# Editing a nanobody against a DUF385 domain-containing protein

The starting design was a 123-residue nanobody (VHH) set against a largely helical, arginine-rich face of a DUF385 domain-containing protein from unclassified Chloroflexota. All structures and binding outcomes here are predictions, with no experimental measurements behind them. Residues are numbered sequentially along each chain, not by an antibody scheme.

Target sequence: MSRPWSRFFRAWYRGLRLIEPLIRAWYRAFGIGNVIEVLVPGRRSGRERAVLLGLLRVDGRRYLGHPNAACAWTRNLDAAGTLELRARGRPPERLAAARLPAGAEREAVIRATWRQHPFPGDLLYRLARGHVRAGGVFYRLETSPAAGDAPGAAALTAGAPGP

Starting nanobody: QVQLQESGGGLVQPGGSLRLSCAASGDFDSIDDVGWYRQAPGHQRELVAVKVEDGSTYYTESVKGRFTISRDNARKMVYLQMNSLKPEDTAVYYCNAEGLVFNGYLYRVVDYWGQGTQVTVSS

Computed backbone of the complex, before any changes:
Amino acid sequence: MSRPWSRFFRAWYRGLRLIEPLIRAWYRAFGIGNVIEVLVPGRRSGRERAVLLGLLRVDGRRYLGHPNAACAWTRNLDAAGTLELRARGRPPERLAAARLPAGAEREAVIRATWRQHPFPGDLLYRLARGHVRAGGVFYRLETSPAAGDAPGAAALTAGAPGP
Amino acid sequence: QVQLQESGGGLVQPGGSLRLSCAASGDFDSIDDVGWYRQAPGHQRELVAVKVEDGSTYYTESVKGRFTISRDNARKMVYLQMNSLKPEDTAVYYCNAEGLVFNGYLYRVVDYWGQGTQVTVSS
């Protein structure tokens, strides 16, 4: 049980919000490791909320995660089921998000946090790995079923060969 | 520093069994998680099985019930028992060990990898 880690991560992200304009300015100019902008509709307002998150890549698939069981963007994503990715210099992408159950896929994504997040996030996830395994939340990003009118949506996500 | 060497791969008929071994040398006690990955031709390396520091194990769905990972700290060995092998299990299997090392002023996550052992399940 990792109540201290839960409180630590809440304080950590609160601290990041205090300097968020500086972080966002740096992100726009130079990027920050695996960080990407994600828009999720607010579950109460319906308005799109922008958040900077680390994008994780495992086995040709993309994932998002959070070390605690919930936070604002995860609650919004659970309600919406979809999000928009905005990569620097690329067109926006609307994707569905599916929660990962316990298993090797989720474990591989947790291990990716230690390797793909920029310092100090990589180390923090690694040190808190027991807490993250027990209650962290992770999503697989998929081509949206709402775009199912596109003929290749399911085929592209399910059967595409690796690069 | 940890060095890993796999053995036990080979050619086997469908339905057969193999036991992969991974011998570690060096500071194996500093290793938290041990695992097996595999890479088939034209595919990315995927996690097959992992045993984490608290003893919990996780498997990819296609091998659940057929494969078993184990760790012998006294002998510095990691094993993968593979039963009921199928042609789709054909791949190079890599032993992985993962830990945290201090380089004098920073802790860093380090991965150690073996060179791999080929498993071929003939159809």

The binder met the target's arginines with acidic side chains. In CDR1, Asp32 formed salt bridges with target Arg126 and Arg129, and Asp33 with target Arg111 and Arg133. Glu53 in CDR2 paired with target Arg129, while Glu98 and Asp111 in CDR3 paired with target Arg126 and Arg115, respectively.

Around these charges, binder Leu47, Val50 and Tyr58 covered target Glu107, and binder Glu98 and Val109 rested against target Trp114. Binder Tyr37 and Asn96 hydrogen-bonded to target Arg111, and framework Gln44 reached the target loop at Asp59 and Gly60. This design served as the first lead.

## 1. D33L and Y58Q

Binder Asp33 bridged target Arg111 and Arg133 but also lay near the like-charged Glu107, while binder Tyr58 rested on target Gly103 and Glu107. Versus the current lead, the D33L and Y58Q variant was predicted to be much the weaker binder, and it was set aside.

It could not be placed on the target with confidence. Leucine cannot form salt bridges and glutamine lacks a broad ring, so either edit may have been responsible.

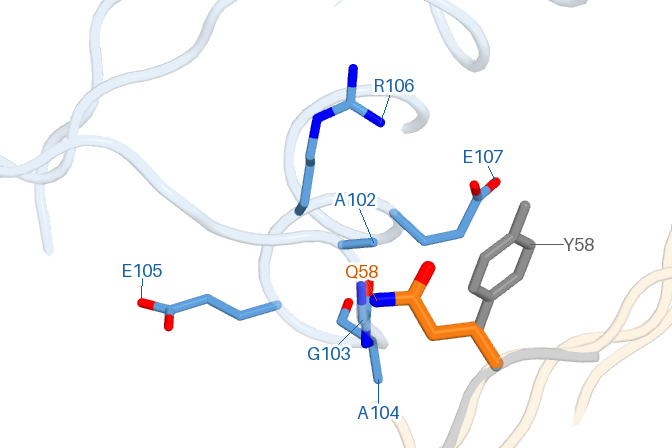
Y58Q near target residues Ala102 to Glu107, with the variant laid onto the earlier pose; in the close-ups, old side chains are gray, new ones orange and target residues blue. The close-ups each come from a single predicted structure, whose polar contacts are dashed; the text counts only contacts that most of the models share.

## 2. Y107P

Tyr107, in the binder's CDR3, only grazed target Leu123. The Y107P variant was expected to bind more tightly than the current lead, and it took over that role.

Pro107 settled against Leu123. Its compact, nonpolar ring probably suited the leucine better than tyrosine had, and its restricted backbone may have steadied the loop.

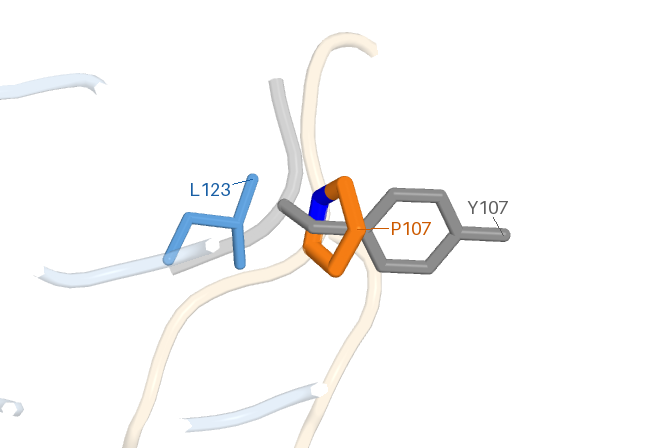
Y107P beside target Leu123.

## 3. V101A and V109A

Both edits shortened CDR3 valines: Val101 had no lasting contact with the target, and Val109 now leaned on target Arg126. Their predicted effect on binding was an improvement, and both were carried forward in the new lead.

Ala101 remained free of steady contacts, whereas Ala109 lay against target Trp114 as well as Arg126. Binder Arg108 also gained a salt bridge with target Asp122. A smaller residue at 109 may have let the loop sit closer, although neither edit was tested alone.

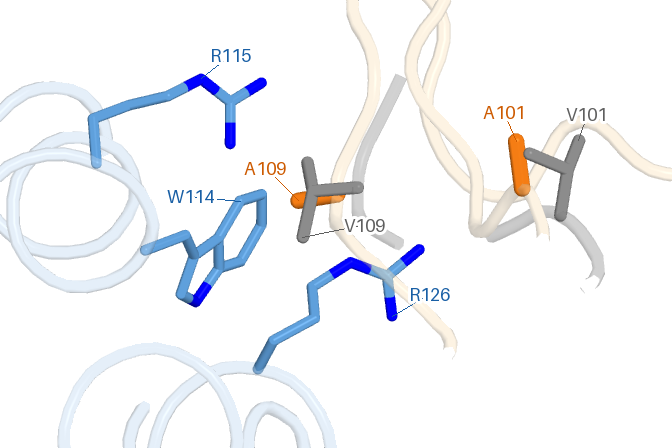
V109A and V101A, with target Trp114, Arg115 and Arg126.

## 4. F102L and A109P

In CDR3, Phe102 made no persistent target contact, while Ala109 lay against target Trp114 and Arg126. Grafting F102L and A109P onto the current lead loosened its predicted grip, so neither was kept.

Leu102 likewise made no steady contact. Pro109 retained alanine's partners and added target Asp122, and binder Asp32 came to rest on target Arg129. These added contacts did not explain the decline.

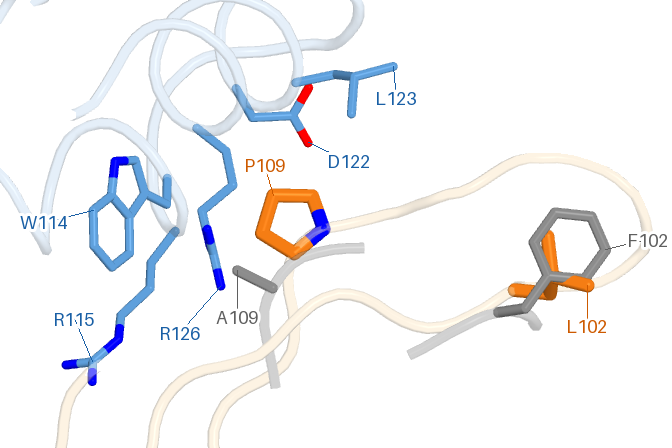
A109P and F102L, with target Trp114, Arg115, Asp122, Leu123 and Arg126.

## 5. L100I

Leu100, in the binder's CDR3, lay against target Arg126. L100I was likely a large setback for predicted binding, and the lead was unchanged.

Ile100 still touched Arg126, but the interface rearranged elsewhere. Binder Tyr37 and Asn96 lost their hydrogen bonds to target Arg111, and a backbone hydrogen bond between binder Tyr59 and target Ala104 disappeared, while binder Glu98 gained salt bridges with target Arg111 and Arg115. Isoleucine branches nearer the backbone than leucine, which may have altered the loop's shape and shifted the whole binder.

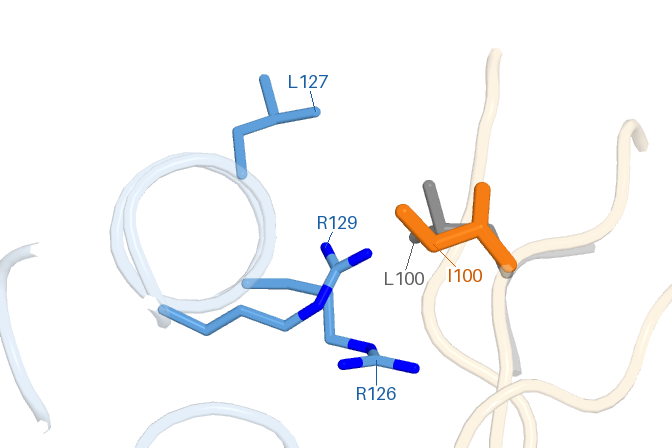
L100I with target Arg126, Leu127 and Arg129, the old binder laid onto the new pose.

## 6. Y59F and L100I

Here the replacement of binder Leu100, beside target Arg126, was combined with an edit to CDR2 Tyr59, whose backbone bonded to that of target Ala104. The predicted effect of Y59F and L100I on target engagement was a sharp reduction, and the pair was dropped.

Phe59 only brushed Ala104, and Ile100 reached target Leu127 as well as Arg126. Binder Tyr37 and Asn96 again released target Arg111. Since L100I alone had been so costly, the part played by Y59F remained unclear.

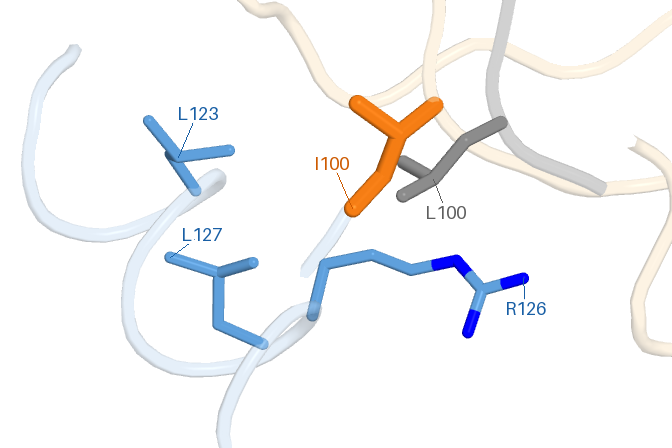
L100I with target Leu123, Arg126 and Leu127.

## 7. L100I and D111S

Binder Leu100 rested on target Arg126, and binder Asp111, also in CDR3, by now formed salt bridges with target Arg111 and Arg115. Against the current lead, the L100I and D111S variant was predicted to be a far weaker binder and was discarded.

Ile100 stayed on Arg126, but Ser111 offered only a hydrogen bond to Arg115. Binder Glu98 exchanged its salt bridge to target Arg126 for one to Arg115. Losing a charge may have hurt, though the isoleucine could have accounted for the result by itself.

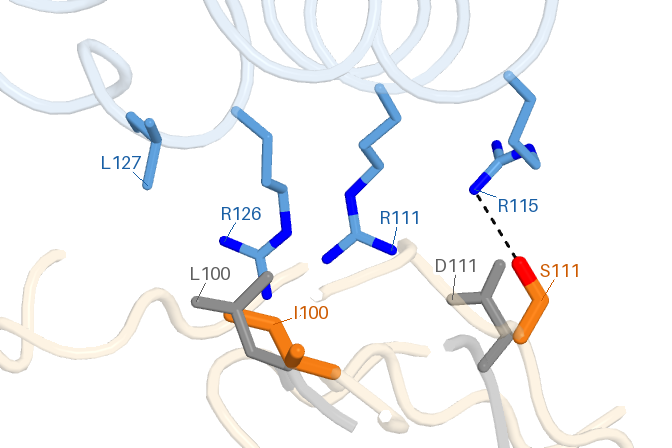
L100I and D111S, with target Arg111, Arg115, Arg126 and Leu127.

## 8. L100I and F102L

This round changed binder Leu100, which touched target Arg126, together with Phe102, which had no steady partner. The variant was expected to bind much less tightly than the current lead, which stayed in place.

The new residues had the same contacts as the old. However, binder Glu98 switched its charge pairing from target Arg126 to Arg111 and Arg115, and the backbone bond to target Ala104 was lost. This again suggested that isoleucine disturbed the wider interface.

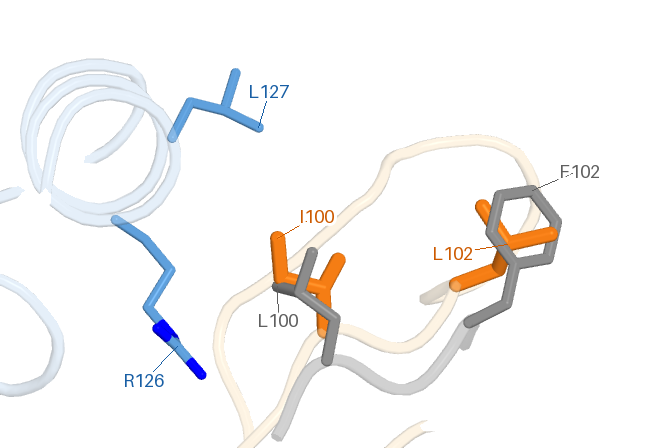
L100I and F102L, with target Arg126 and Leu127.

## 9. F102L and D111S

Binder Phe102 had no stable hold on the target, whereas binder Asp111 paired with target Arg111 and Arg115. The computed effect of F102L and D111S on binding was a reduction, and neither was adopted.

Leu102 found no partner, and Ser111 hydrogen-bonded to Arg115. Binder Glu98 left its salt bridge with target Arg126 to pair with Arg111 and Arg115, perhaps partly standing in for the missing aspartate. The cost could not be divided between the edits.

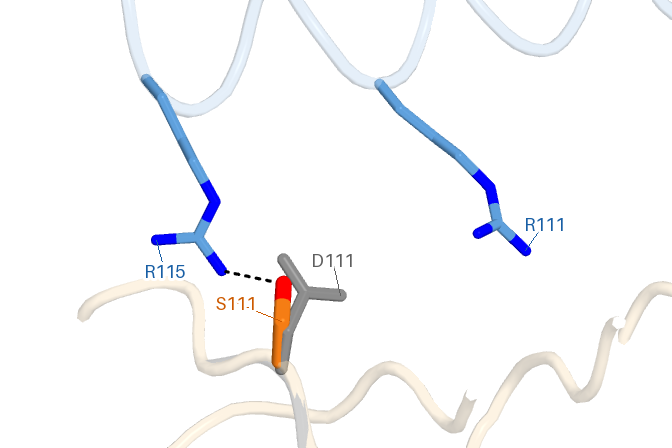
D111S with target Arg111 and Arg115.

## 10. F102L

Binder Phe102, with no lasting target contact, was next edited alone. Introducing F102L loosened the current lead's predicted grip, so phenylalanine was retained.

Leu102 made no steady contact either, and the only change was a new hydrogen bond from binder Glu98 to target Trp114. The contacts offered no explanation, but the ring may have supported the conformation of CDR3. F102L could therefore explain the declines in rounds 4 and 9, leaving the effects of A109P and D111S unresolved.

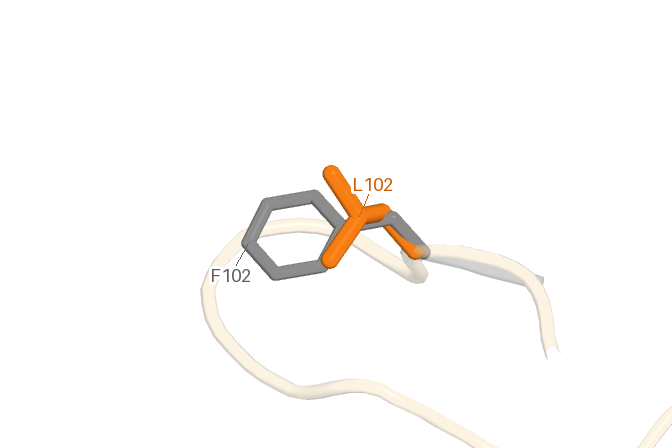
F102L, with no target residue close enough to be drawn.

## 11. G99E and A109D

In CDR3, Gly99 skimmed target Arg126, and Ala109 sat against target Trp114 and Arg126. G99E with A109D was predicted to be a major setback and was not carried forward.

No reliable binding arrangement emerged. Although acids might seem to suit an arginine-rich surface, glutamate removed glycine's backbone freedom and aspartate put a charge beside a tryptophan. Either could have outweighed the added attraction.

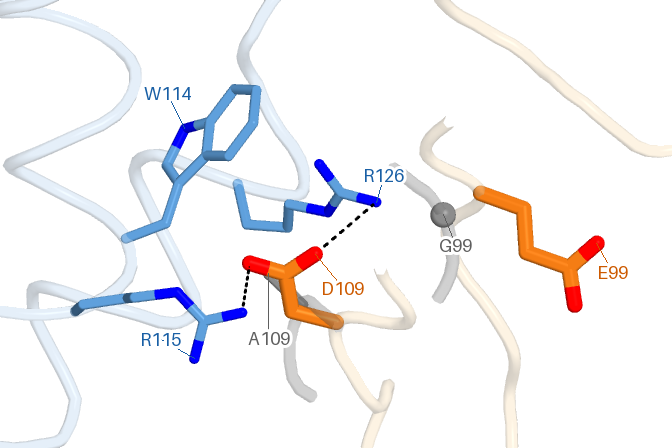
A109D and G99E, with target Trp114, Arg115 and Arg126.

## 12. D33E and P107M

Binder Asp33 bridged target Arg111 and Arg133, and binder Pro107 nestled against target Leu123. Predicted engagement with D33E and P107M fell far below that of the current lead, and both were rejected.

Glu33 preserved the salt bridges, while Met107 scarcely reached Leu123. The loss of proline's fit and rigidity was a plausible cause, but the longer acid may also have carried a cost.

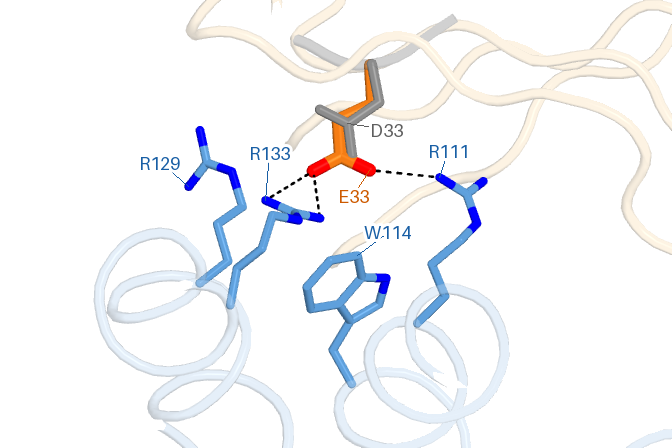
D33E with target Arg111, Trp114, Arg129 and Arg133.

## 13. V52Q and A109L

Binder Val52, in CDR2, lay along target Arg133, and binder Ala109 touched target Trp114 and Arg126. Versus the current lead, the V52Q and A109L variant was probably much the weaker binder in prediction, and it went no further.

Its position on the target was uncertain. Leucine may have crowded the space at 109, or the polar glutamine may have spoiled the nonpolar contact at 52.

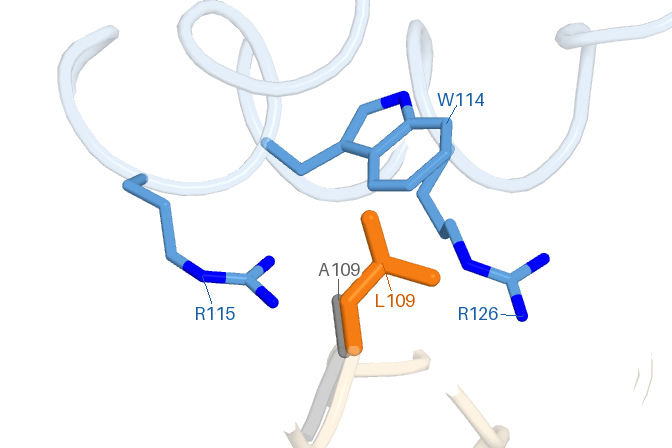
A109L with target Trp114, Arg115 and Arg126, the variant laid onto the earlier pose.

## 14. L100F

Binder Leu100, resting on target Arg126, was given an aromatic replacement. The L100F variant was expected to bind less tightly than the current lead and did not replace it.

Phe100 spread across target Leu123, Arg126 and Leu127, but binder Ala109 lost touch with Arg126. The larger ring may have displaced its neighbours. With isoleucine faring worse still, this position appeared to need leucine's particular shape.

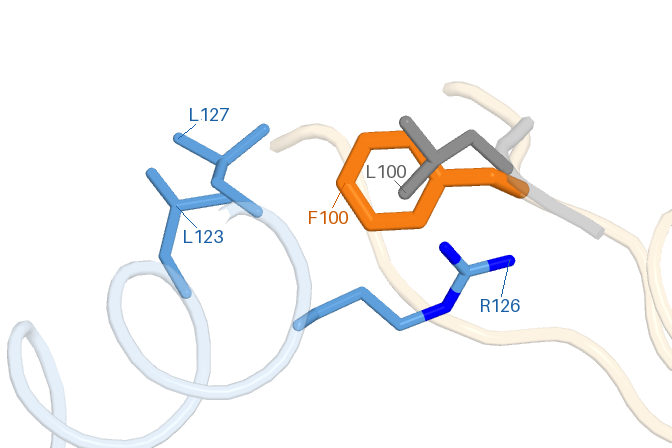
L100F with target Leu123, Arg126 and Leu127.

## 15. Y59R

Binder Tyr59 held target Ala104 through a hydrogen bond between their backbones. The predicted effect of Y59R on binding was a reduction, so tyrosine stayed.

Arg59 made only glancing contact with Ala104, and binder Leu47 lost its contact with that residue too. Although the bond involved no side chain, tyrosine probably helped to position the backbone that made it.

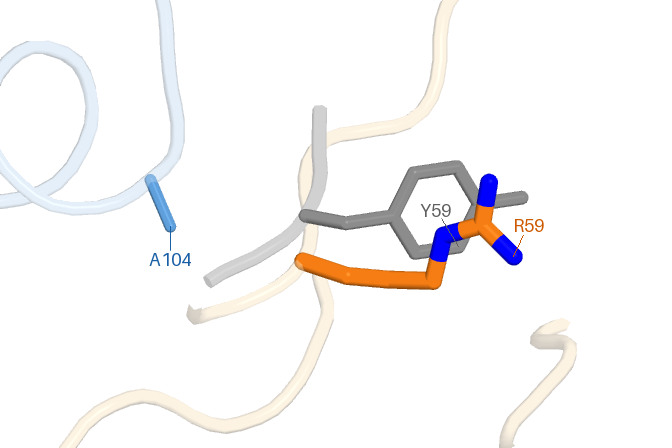
Y59R beside target Ala104.

## 16. E98F

Binder Glu98, in CDR3, lay among target Arg111, Trp114 and Arg126 and formed a salt bridge with the last. Placing E98F in the current lead greatly loosened its predicted grip, and the edit was discarded.

The variant had no dependable placement on the target. A bulky, neutral ring probably fitted poorly here and left the surrounding arginines without their nearby counter-charge.

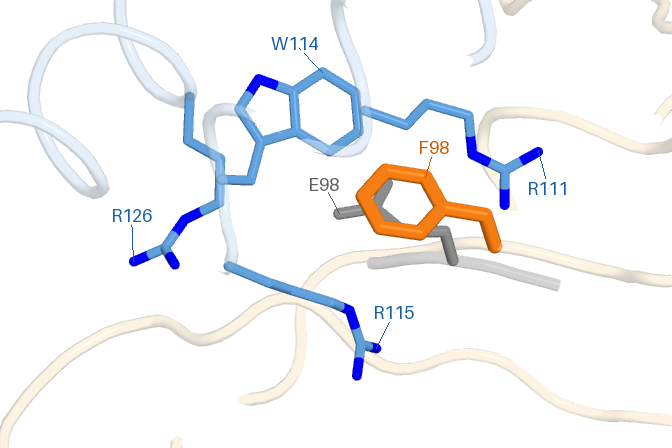
E98F with target Arg111, Trp114, Arg115 and Arg126.

## 17. Y59I

This edit replaced binder Tyr59, the backbone partner of target Ala104. Y59I was predicted to be a severe setback, and the current lead was retained.

Ile59 barely reached Ala104, and binder Leu47 also came away from it. Binder Asn96 lost its bond to target Arg111, binder Glu98 lost its salt bridge to target Arg126, and binder Glu46 approached the like-charged target Asp59. As with arginine, removing tyrosine seemed to unsettle this edge of the interface, here with wider consequences.

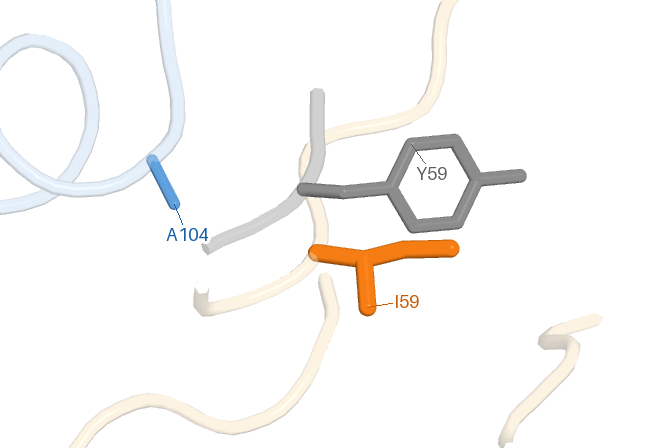
Y59I beside target Ala104.

## The final design

The best design came from round 3 and carried V101A, Y107P and V109A. It was predicted to bind far better than the starting nanobody, with moderate confidence in the modelled interface.

Final nanobody: QVQLQESGGGLVQPGGSLRLSCAASGDFDSIDDVGWYRQAPGHQRELVAVKVEDGSTYYTESVKGRFTISRDNARKMVYLQMNSLKPEDTAVYYCNAEGLAFNGYLPRAVDYWGQGTQVTVSS

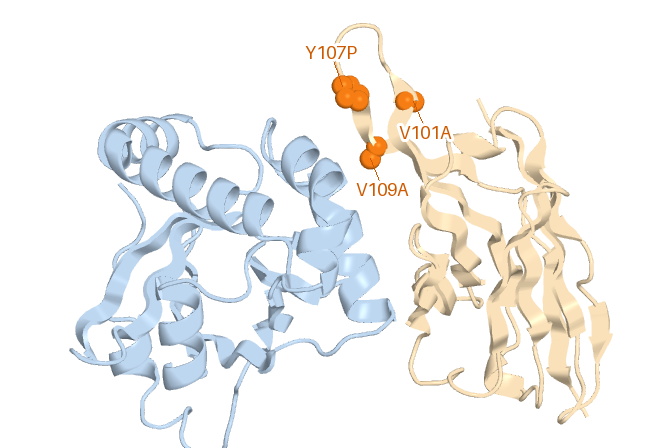
The final complex, with the target pale blue, the binder pale orange and the side chains that differ from the start as orange spheres.

## What the target wants from a binder

The predictions favored acidic side chains placed precisely against the target's arginines. Binder Asp32, Asp33, Glu53, Glu98 and Asp111 supplied these, supported by hydrogen bonds from Tyr37 and Asn96 to target Arg111. Only Glu98 was tested alone, and its replacement with an aromatic ring was strongly disfavored.

In CDR3, the predictions favored leucine at 100 against target Arg126, proline at 107 against target Leu123 and, less certainly, a small alanine at 109 beside target Trp114. In that arrangement, binder Leu106 met target Phe119 and binder Arg108 paired with target Asp122. Binder Tyr59 and Phe102 were also worth keeping, probably because their rings shaped the binder itself.

The predictions argued against isoleucine or phenylalanine at binder position 100, arginine or isoleucine at 59, and leucine at 102. Paired edits further cautioned against changing Asp33, adding an acid at 99, or placing a large or charged residue at 109. Overall, they favored a compact CDR3 that preserved the charge network over one that simply touched more of the target.